# Shaping a nanobody against a polyketide cyclase family protein

The target is a protein, or possibly one domain of a protein, from the polyketide cyclase / dehydrase and lipid transport family. The site of interest spans helix, strands and loops, and mixes hydrophobic side chains with polar and acidic ones.

Target sequence: MKKISISFELPTVSMPHKIWPYFTDFSLRKLWETDLEEFTITGEMKSGVNGLFKLENMPAMKVVLSTVLINRELTERFDIPDIGALFFSHQIIEYSDNKYAIKAVIELEPTVELSNKVCYDFLKNISNDIIDKAFLLKELVEK

The binder is a 112-residue nanobody, numbered sequentially rather than by an antibody scheme.

Starting sequence: EVQLVESGGGLVQAGGSLRLSCVASGITINDGFMAWYRQPPGNERDWVATIWGKATLYADSVKGRFTVSRDNAKNTLYLQMNSLEPEDTATYYCWDSAEDIWGQGTLVTVSS

Predicted structure:
């Protein structure tokens, strides 16, 4: 019911079809998510597929690709037992006249009562790394 | 074999403090996604605190009294519990997201 999120956008001249492989292809994703050690899925790349996601110095985590919209959105869902879900969404936004942006959304959907401050403090603490990675992604796709 | 083992529980007077430990083996916990839960006698399991990297999140009932932390060199997750109340009486479990595994629990009893 309650959803708490933070988001940011980086404008880009790059086209969606050029950006999209950097979300979904491990070898390309590793270029901007440089601490990525594993991103594997257990089937076809489509909404609802299960996988494993592992960052350097972290255990591998179960992930569900909750949204897979080609050239538009890849959303990764991580479940926290009895708390809710944490979503990392990678989006390609088209405004008009071939103006695009790379958008990142970090969203917490709790199933327990948590104050807004608690939720935003958590999201704030994890957001700096994601912003840095988004700038690197922008550089890569604009080459 | 991946295993989580909690310790540090016991009987404590209201207003007292305890520190729980959760030692991991077979897995390196580093900056991973882990949590503490508790199950009061005769009740369902409740979430207590989560840690991911440096980020922490607490249940409203324990905020300001409990602190989750970890020591990567010792492969150990901690829960510092201060200003304990009888309502904190429960079996406390640690949980690891990578293997979706739980420890066997450690009992904390807070007397009046």
């Amino acid at each position: 019911m309650k959803k708490i999120s933070i988001s940011f956008e980086l404008p880009t001249v790059s086209m969606p079809h050029k950006i999209w492989p950097y979300f979904t292809d491990f070898s390309l994703r590793k270029l901007w998510e440089t601490d990525l050690e594993e991103f594997t899925i257990t089937g076809e790349m489509k909404s609802g597929v299960n996988g494993l996601f592992k960052l350097e110095n972290m255990p591998a985590m179960k992930v569900v690709l909750s949204t897979v919209l080609i050239n538009r959105e890849l959303t990764e869902r991580f479940d926290i037992p009895d708390i809710g879900a944490l979503f990392f969404s990678h989006q390609i936004i088209e405004y008009s006249d071939n103006k695009y942006a790379i958008k990142a959304v970090i969203e917490l959907e709790p199933t327990v009562e948590l104050s807004n401050k608690v939720c935003y403090d958590f999201l704030k603490n994890i957001s700096n790394d994601i912003i840095d990675k988004a700038f690197l992604l922008k550089e890569l796709v604009e080459k | 074999e991946v295993q989580l083992v909690e310790s540090g529980g016991g009987l404590v007077q209201a207003g007292g403090s305890l520190r729980l430990s959760c030692v991991a083996s077979g897995i390196t916990i580093n900056d991973g996604f882990m949590a503490w839960y508790r199950q009061p006698p005769g009740n369902e399991r409740d979430w207590v605190a989560t840690i991911w990297g440096k980020a922490t999140l607490y249940a409203d009932s324990v905020k300001g009294r409990f602190t989750v932390s970890r020591d990567n060199a010792k492969n150990t997750l901690y829960l510092q519990m201060n200003s304990l109340e009888p309502e904190d009486t429960a079996t406390y479990y640690c949980w690891d997201s990578a293997e979706d595994i739980w420890g066997q629990g450690t009992l904390v009893t807070v007397s009046s």

Each mutant is made from the best design so far, the incumbent, and compared with it. All structures and binding effects here are computed rather than measured, so they may be mistaken.

## The CDR2 loop

Does W to F at position 52 make this binder stickier to the target?

Prediction: No, less sticky. The replacement shrinks an aromatic side chain in CDR2, the second binding loop. Neither design can be placed reliably on the target, so contacts cannot explain the loss.

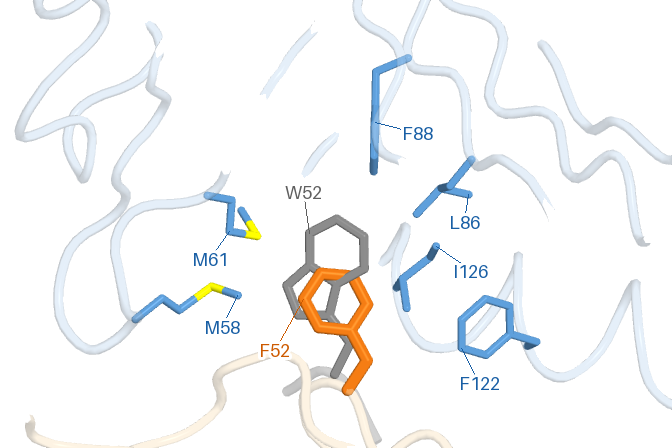
W to F at position 52, with the old side chain gray, the new one orange, and target residues M58, M61, L86, F88, F122 and I126 blue. The close-ups each come from a single predicted structure, whose polar contacts are dashed; the description keeps to bonds found in a majority of the models.

Does the mutant with L to F at position 57 bind more tightly than the incumbent?

Prediction: No, binding is weaker. A flat, bulkier ring takes the place of a branched side chain, but the binder's placement remains uncertain and the cause is unclear.

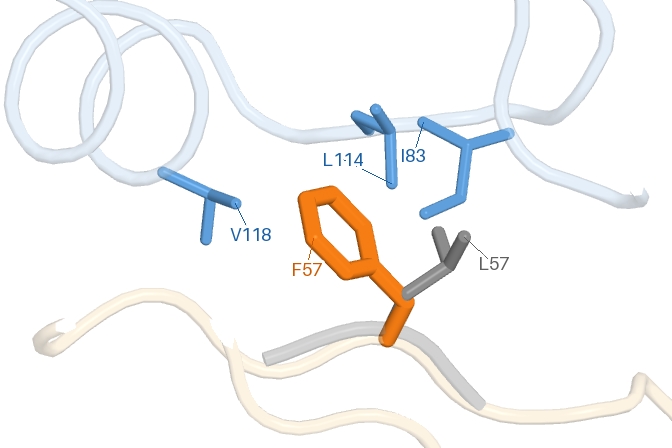
L to F at position 57, with the old binder overlaid on the mutant's pose near target I83, L114 and V118.

How does the mutant with A to G at position 55 bind compared with the incumbent?

Prediction: It binds far more tightly. The binder now settles into a defined position, with its G55 grazing target F122, N125 and I126. Such light contact suggests that the gain comes from removing an obstructing methyl group, or from a backbone turn that glycine makes easily. G55 is carried forward.

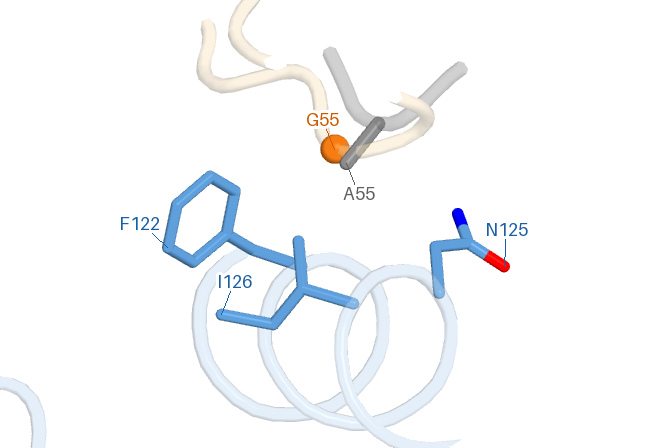
A to G at position 55, beside target F122, N125 and I126.

Is binding impaired by G to M at position 55?

Prediction: Yes, severely. Glycine lies against the target helix, whereas with methionine the binder has no dependable placement. There is probably too little room for a long side chain.

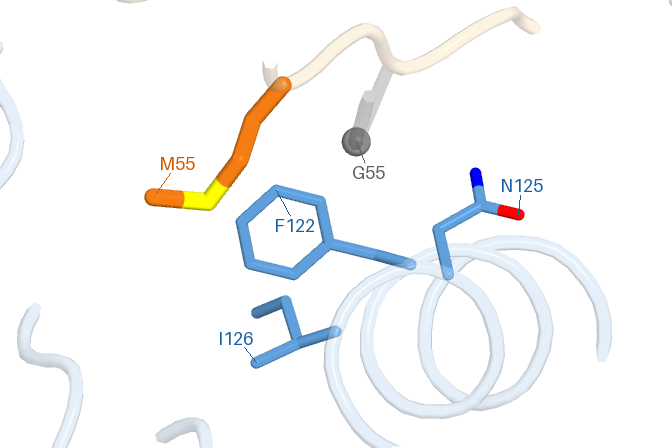
G to M at position 55, beside target F122, N125 and I126.

Does L to S at position 57 make the binder stickier?

Prediction: No, much less sticky. The incumbent's L57 rests against target F122, and the serine mutant has no clear docking position. A small polar group likely cannot cover that aromatic ring as leucine does.

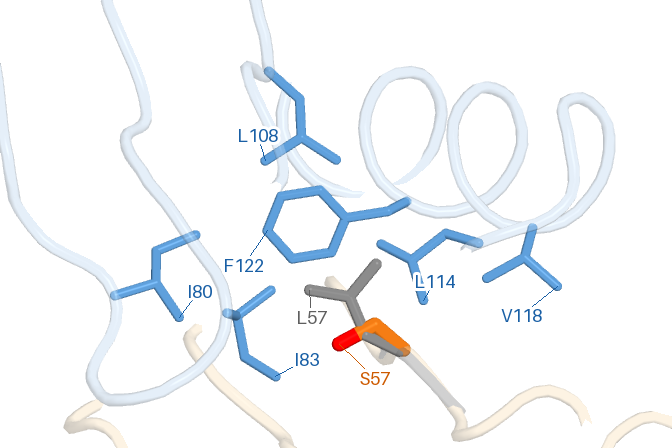
L to S at position 57, overlaid on the incumbent's pose near target I83, V118 and F122.

Does the mutant with G to I at position 55 bind more tightly than the incumbent?

Prediction: No, binding is far weaker. Glycine's close approach to the target helix again gives way to an uncertain placement. Alanine, methionine and isoleucine all fare much worse than glycine, which suggests that even a small side chain is unwelcome here.

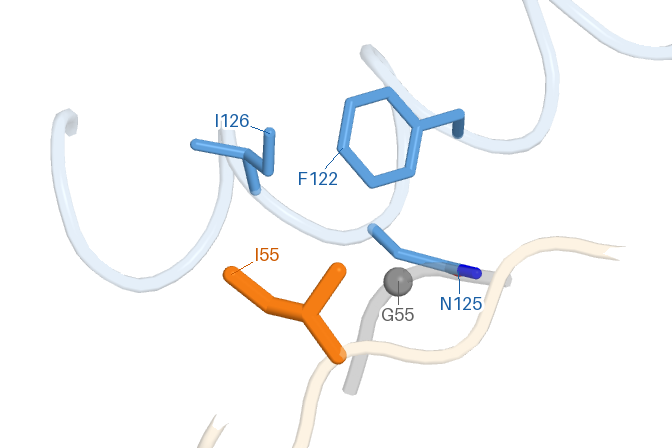
G to I at position 55, beside target F122, N125 and I126.

How does binding with G to M at position 53 compare with the incumbent's?

Prediction: It is far tighter. This glycine makes no lasting contact, while methionine reaches target M58 and I126. Its flexible, nonpolar chain plausibly fills space between the target's loop and helix, shielding hydrophobic surface from water. M53 joins G55 in the incumbent.

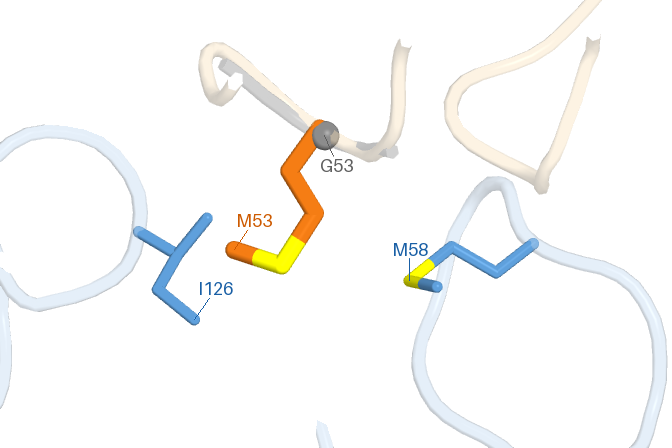
G to M at position 53, with target M58 and I126.

Is binding impaired by K to G at position 54?

Prediction: Yes, greatly. The binder's K54 only brushes target N125 and N128, yet the mutant docks differently, with G54 skimming target L55, M58 and M61. Lysine's faint contacts hardly explain so large a loss. Adjacent glycines may leave the loop too flexible to hold its shape.

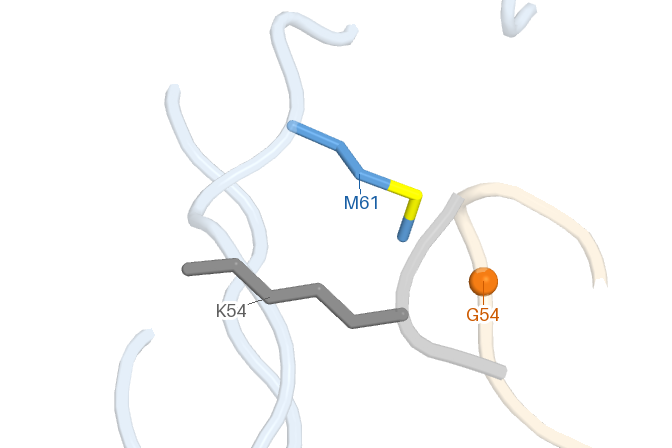
K to G at position 54, with the old binder overlaid on the mutant's pose near target M61.

## CDR1 and the surface around target M58

Does N to G at position 30 make the binder stickier?

Prediction: No, less sticky. N30 in CDR1 sits against target N57, which glycine scarcely reaches. Farther away, the binder's framework residues D60 and K63 lose their packing against target E113 and S115, respectively, hinting that the effect spreads across the interface.

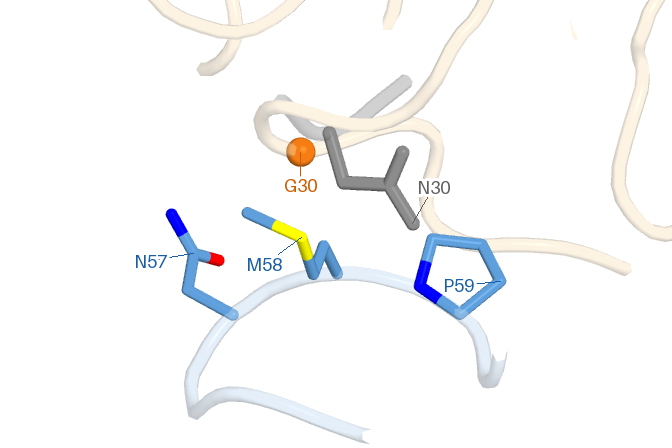
N to G at position 30, beside target N57, M58 and P59.

Does the mutant with F to W at position 33 bind more tightly than the incumbent?

Prediction: No, binding is weaker. Tryptophan keeps phenylalanine's contact with target I80 and also reaches target F122, but binder K63 no longer rests on target S115. The larger ring may nudge the binder enough to offset its added contact.

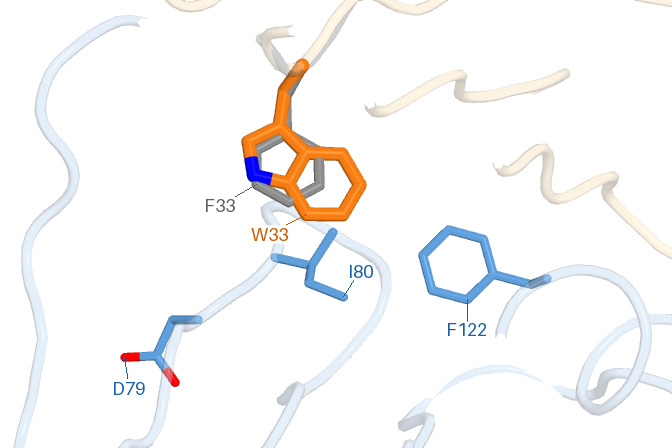
F to W at position 33, with target D79, I80 and F122.

How does the mutant with D to N at position 31 bind compared with the incumbent?

Prediction: It binds about as well. Both residues lie against target M58 and form a backbone-to-backbone hydrogen bond with target N57. Asparagine gives up the negative charge and aspartate's additional hydrogen bond to N57, so neither seems essential. With no clear gain, D31 stays.

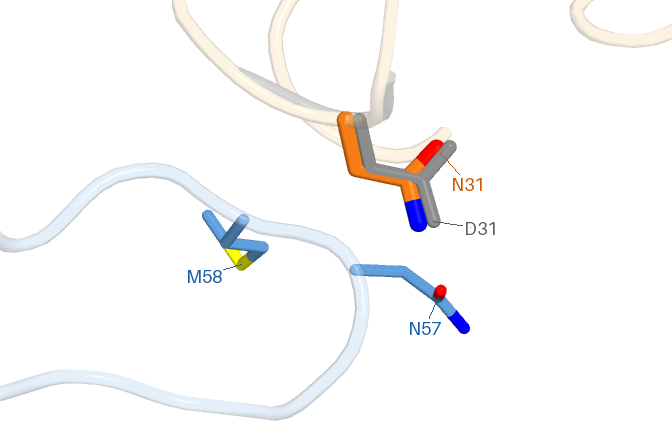
D to N at position 31, beside target N57 and M58.

Is binding impaired by M to I at position 53?

Prediction: Yes, severely. In CDR2, methionine bridges target M58 and I126, while isoleucine leaves the binder without a reliable placement. Hydrophobicity alone appears insufficient: isoleucine is shorter and branches near the backbone, so it may lack the reach or crowd the loop.

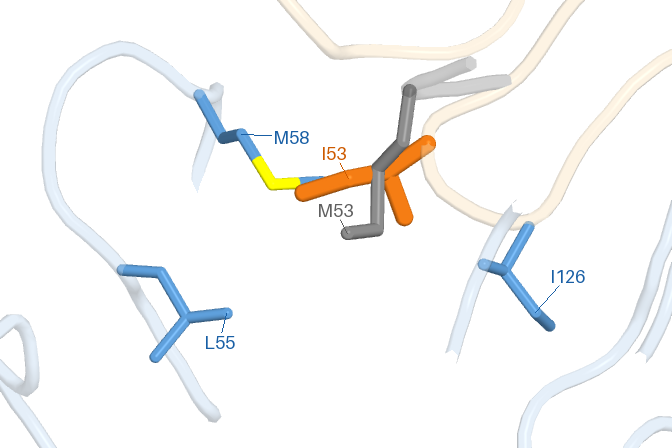
M to I at position 53, overlaid on the incumbent's pose near target L55, M58 and I126.

Does D to A at position 31 make the binder stickier?

Prediction: No, much less sticky. Alanine still meets target M58 but loses all hydrogen bonding to target N57, including the backbone bond that asparagine preserves. Alanine has the same backbone atoms, so aspartate and asparagine may help by holding CDR1 in the shape that bond needs.

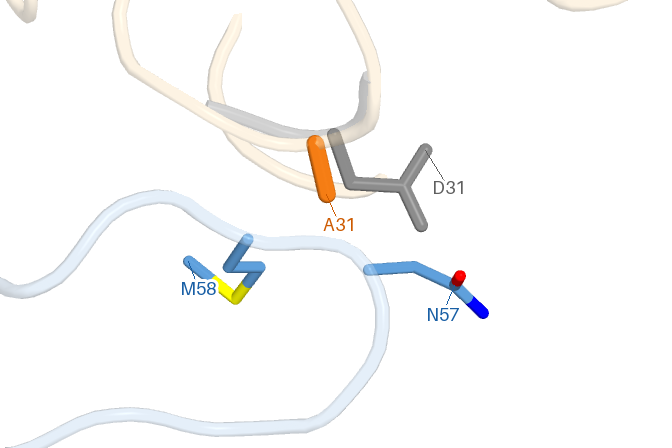
D to A at position 31, beside target N57 and M58.

## The end of CDR2 and the target helix

Does the mutant with L to D at position 57 bind more tightly than the incumbent?

Prediction: No, binding is far weaker. Leucine covers target F122, and with aspartate no convincing arrangement emerges. The side chains branch similarly, but burying a charge against a hydrophobic ring is likely costly.

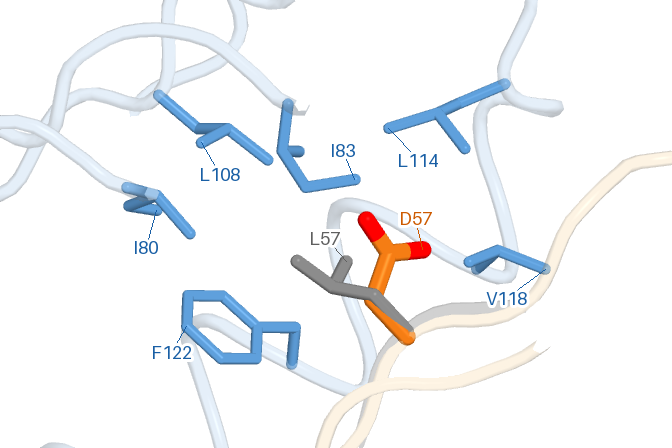
L to D at position 57, overlaid on the incumbent's pose near target I80, I83 and F122.

How does binding with Y to P at position 58 compare with the incumbent's?

Prediction: It is tighter. Tyrosine only grazes target L114 and V118, whereas proline nestles against V118. Binder T50 and L57 also gain contact with target I83. Proline's compact, rigid ring may let this stretch of CDR2 sit closer to the target. P58 is carried forward.

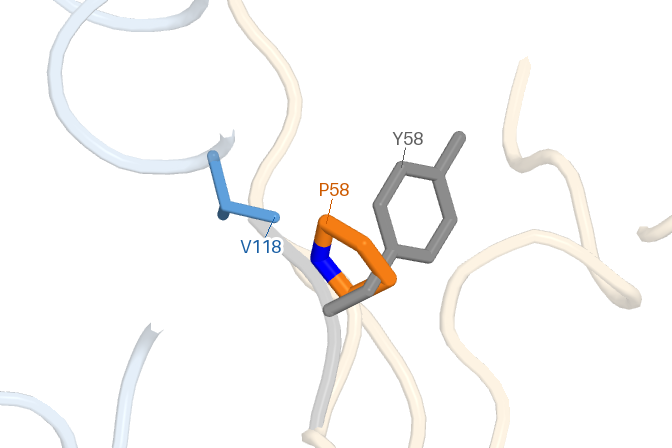
Y to P at position 58, beside target V118.

With P58 in place, is binding impaired by L to D at position 57?

Prediction: Yes, greatly. Leucine now lies against target I83 as well as F122, and aspartate again leaves the docking uncertain. This nonpolar patch appears no more hospitable to a charge than before.

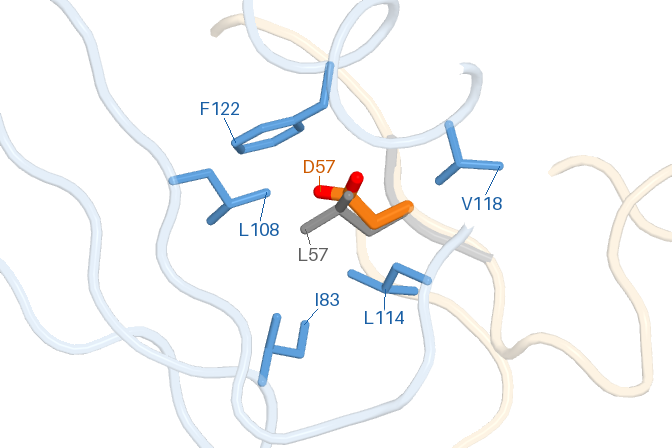
L to D at position 57, overlaid on the P58 incumbent's pose near target I83, V118 and F122.

## The whole interface

The best design combines A to G at position 55, G to M at position 53 and Y to P at position 58. It is predicted to bind far better than the start, with a confidently modelled interface.

Final sequence: EVQLVESGGGLVQAGGSLRLSCVASGITINDGFMAWYRQPPGNERDWVATIWMKGTLPADSVKGRFTVSRDNAKNTLYLQMNSLEPEDTATYYCWDSAEDIWGQGTLVTVSS

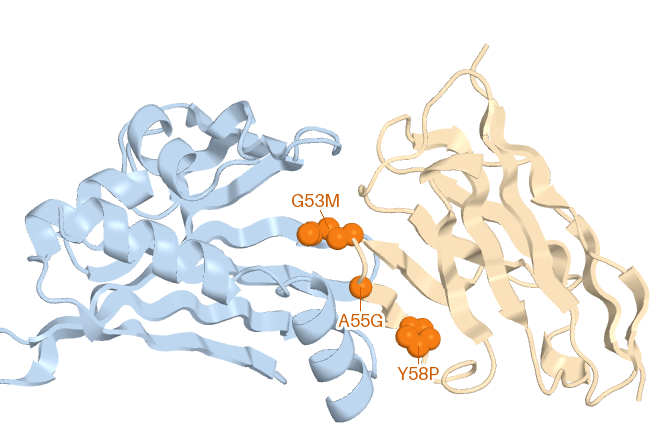
The final complex, with the target pale blue, the binder pale orange and the side chains that differ from the start as orange spheres.

The predictions favor a hydrophobic CDR2 at the heart of the interface. The binder's large W52 lies among target M58, M61, L86, F88, F122 and I126. Around it, the preferred binder residues are a long, unbranched methionine at 53, lysine over glycine at 54, glycine at 55, an aliphatic leucine at 57 and a compact proline at 58.

In CDR1, they favor N30 against target N57, aspartate or asparagine at 31 with the backbone hydrogen bond intact, and phenylalanine over tryptophan at 33. Other modelled contacts remain untested by replacement: binder Y37 hydrogen-bonds to target D82, binder W47 covers target I83 and L114, and CDR3's W95 and A98 meet target P81 and P59, respectively.

The largest predicted penalties mark what to avoid in the binder: a side chain at 55, serine or aspartate at 57, glycine or isoleucine at 53, glycine at 54, and alanine at 31.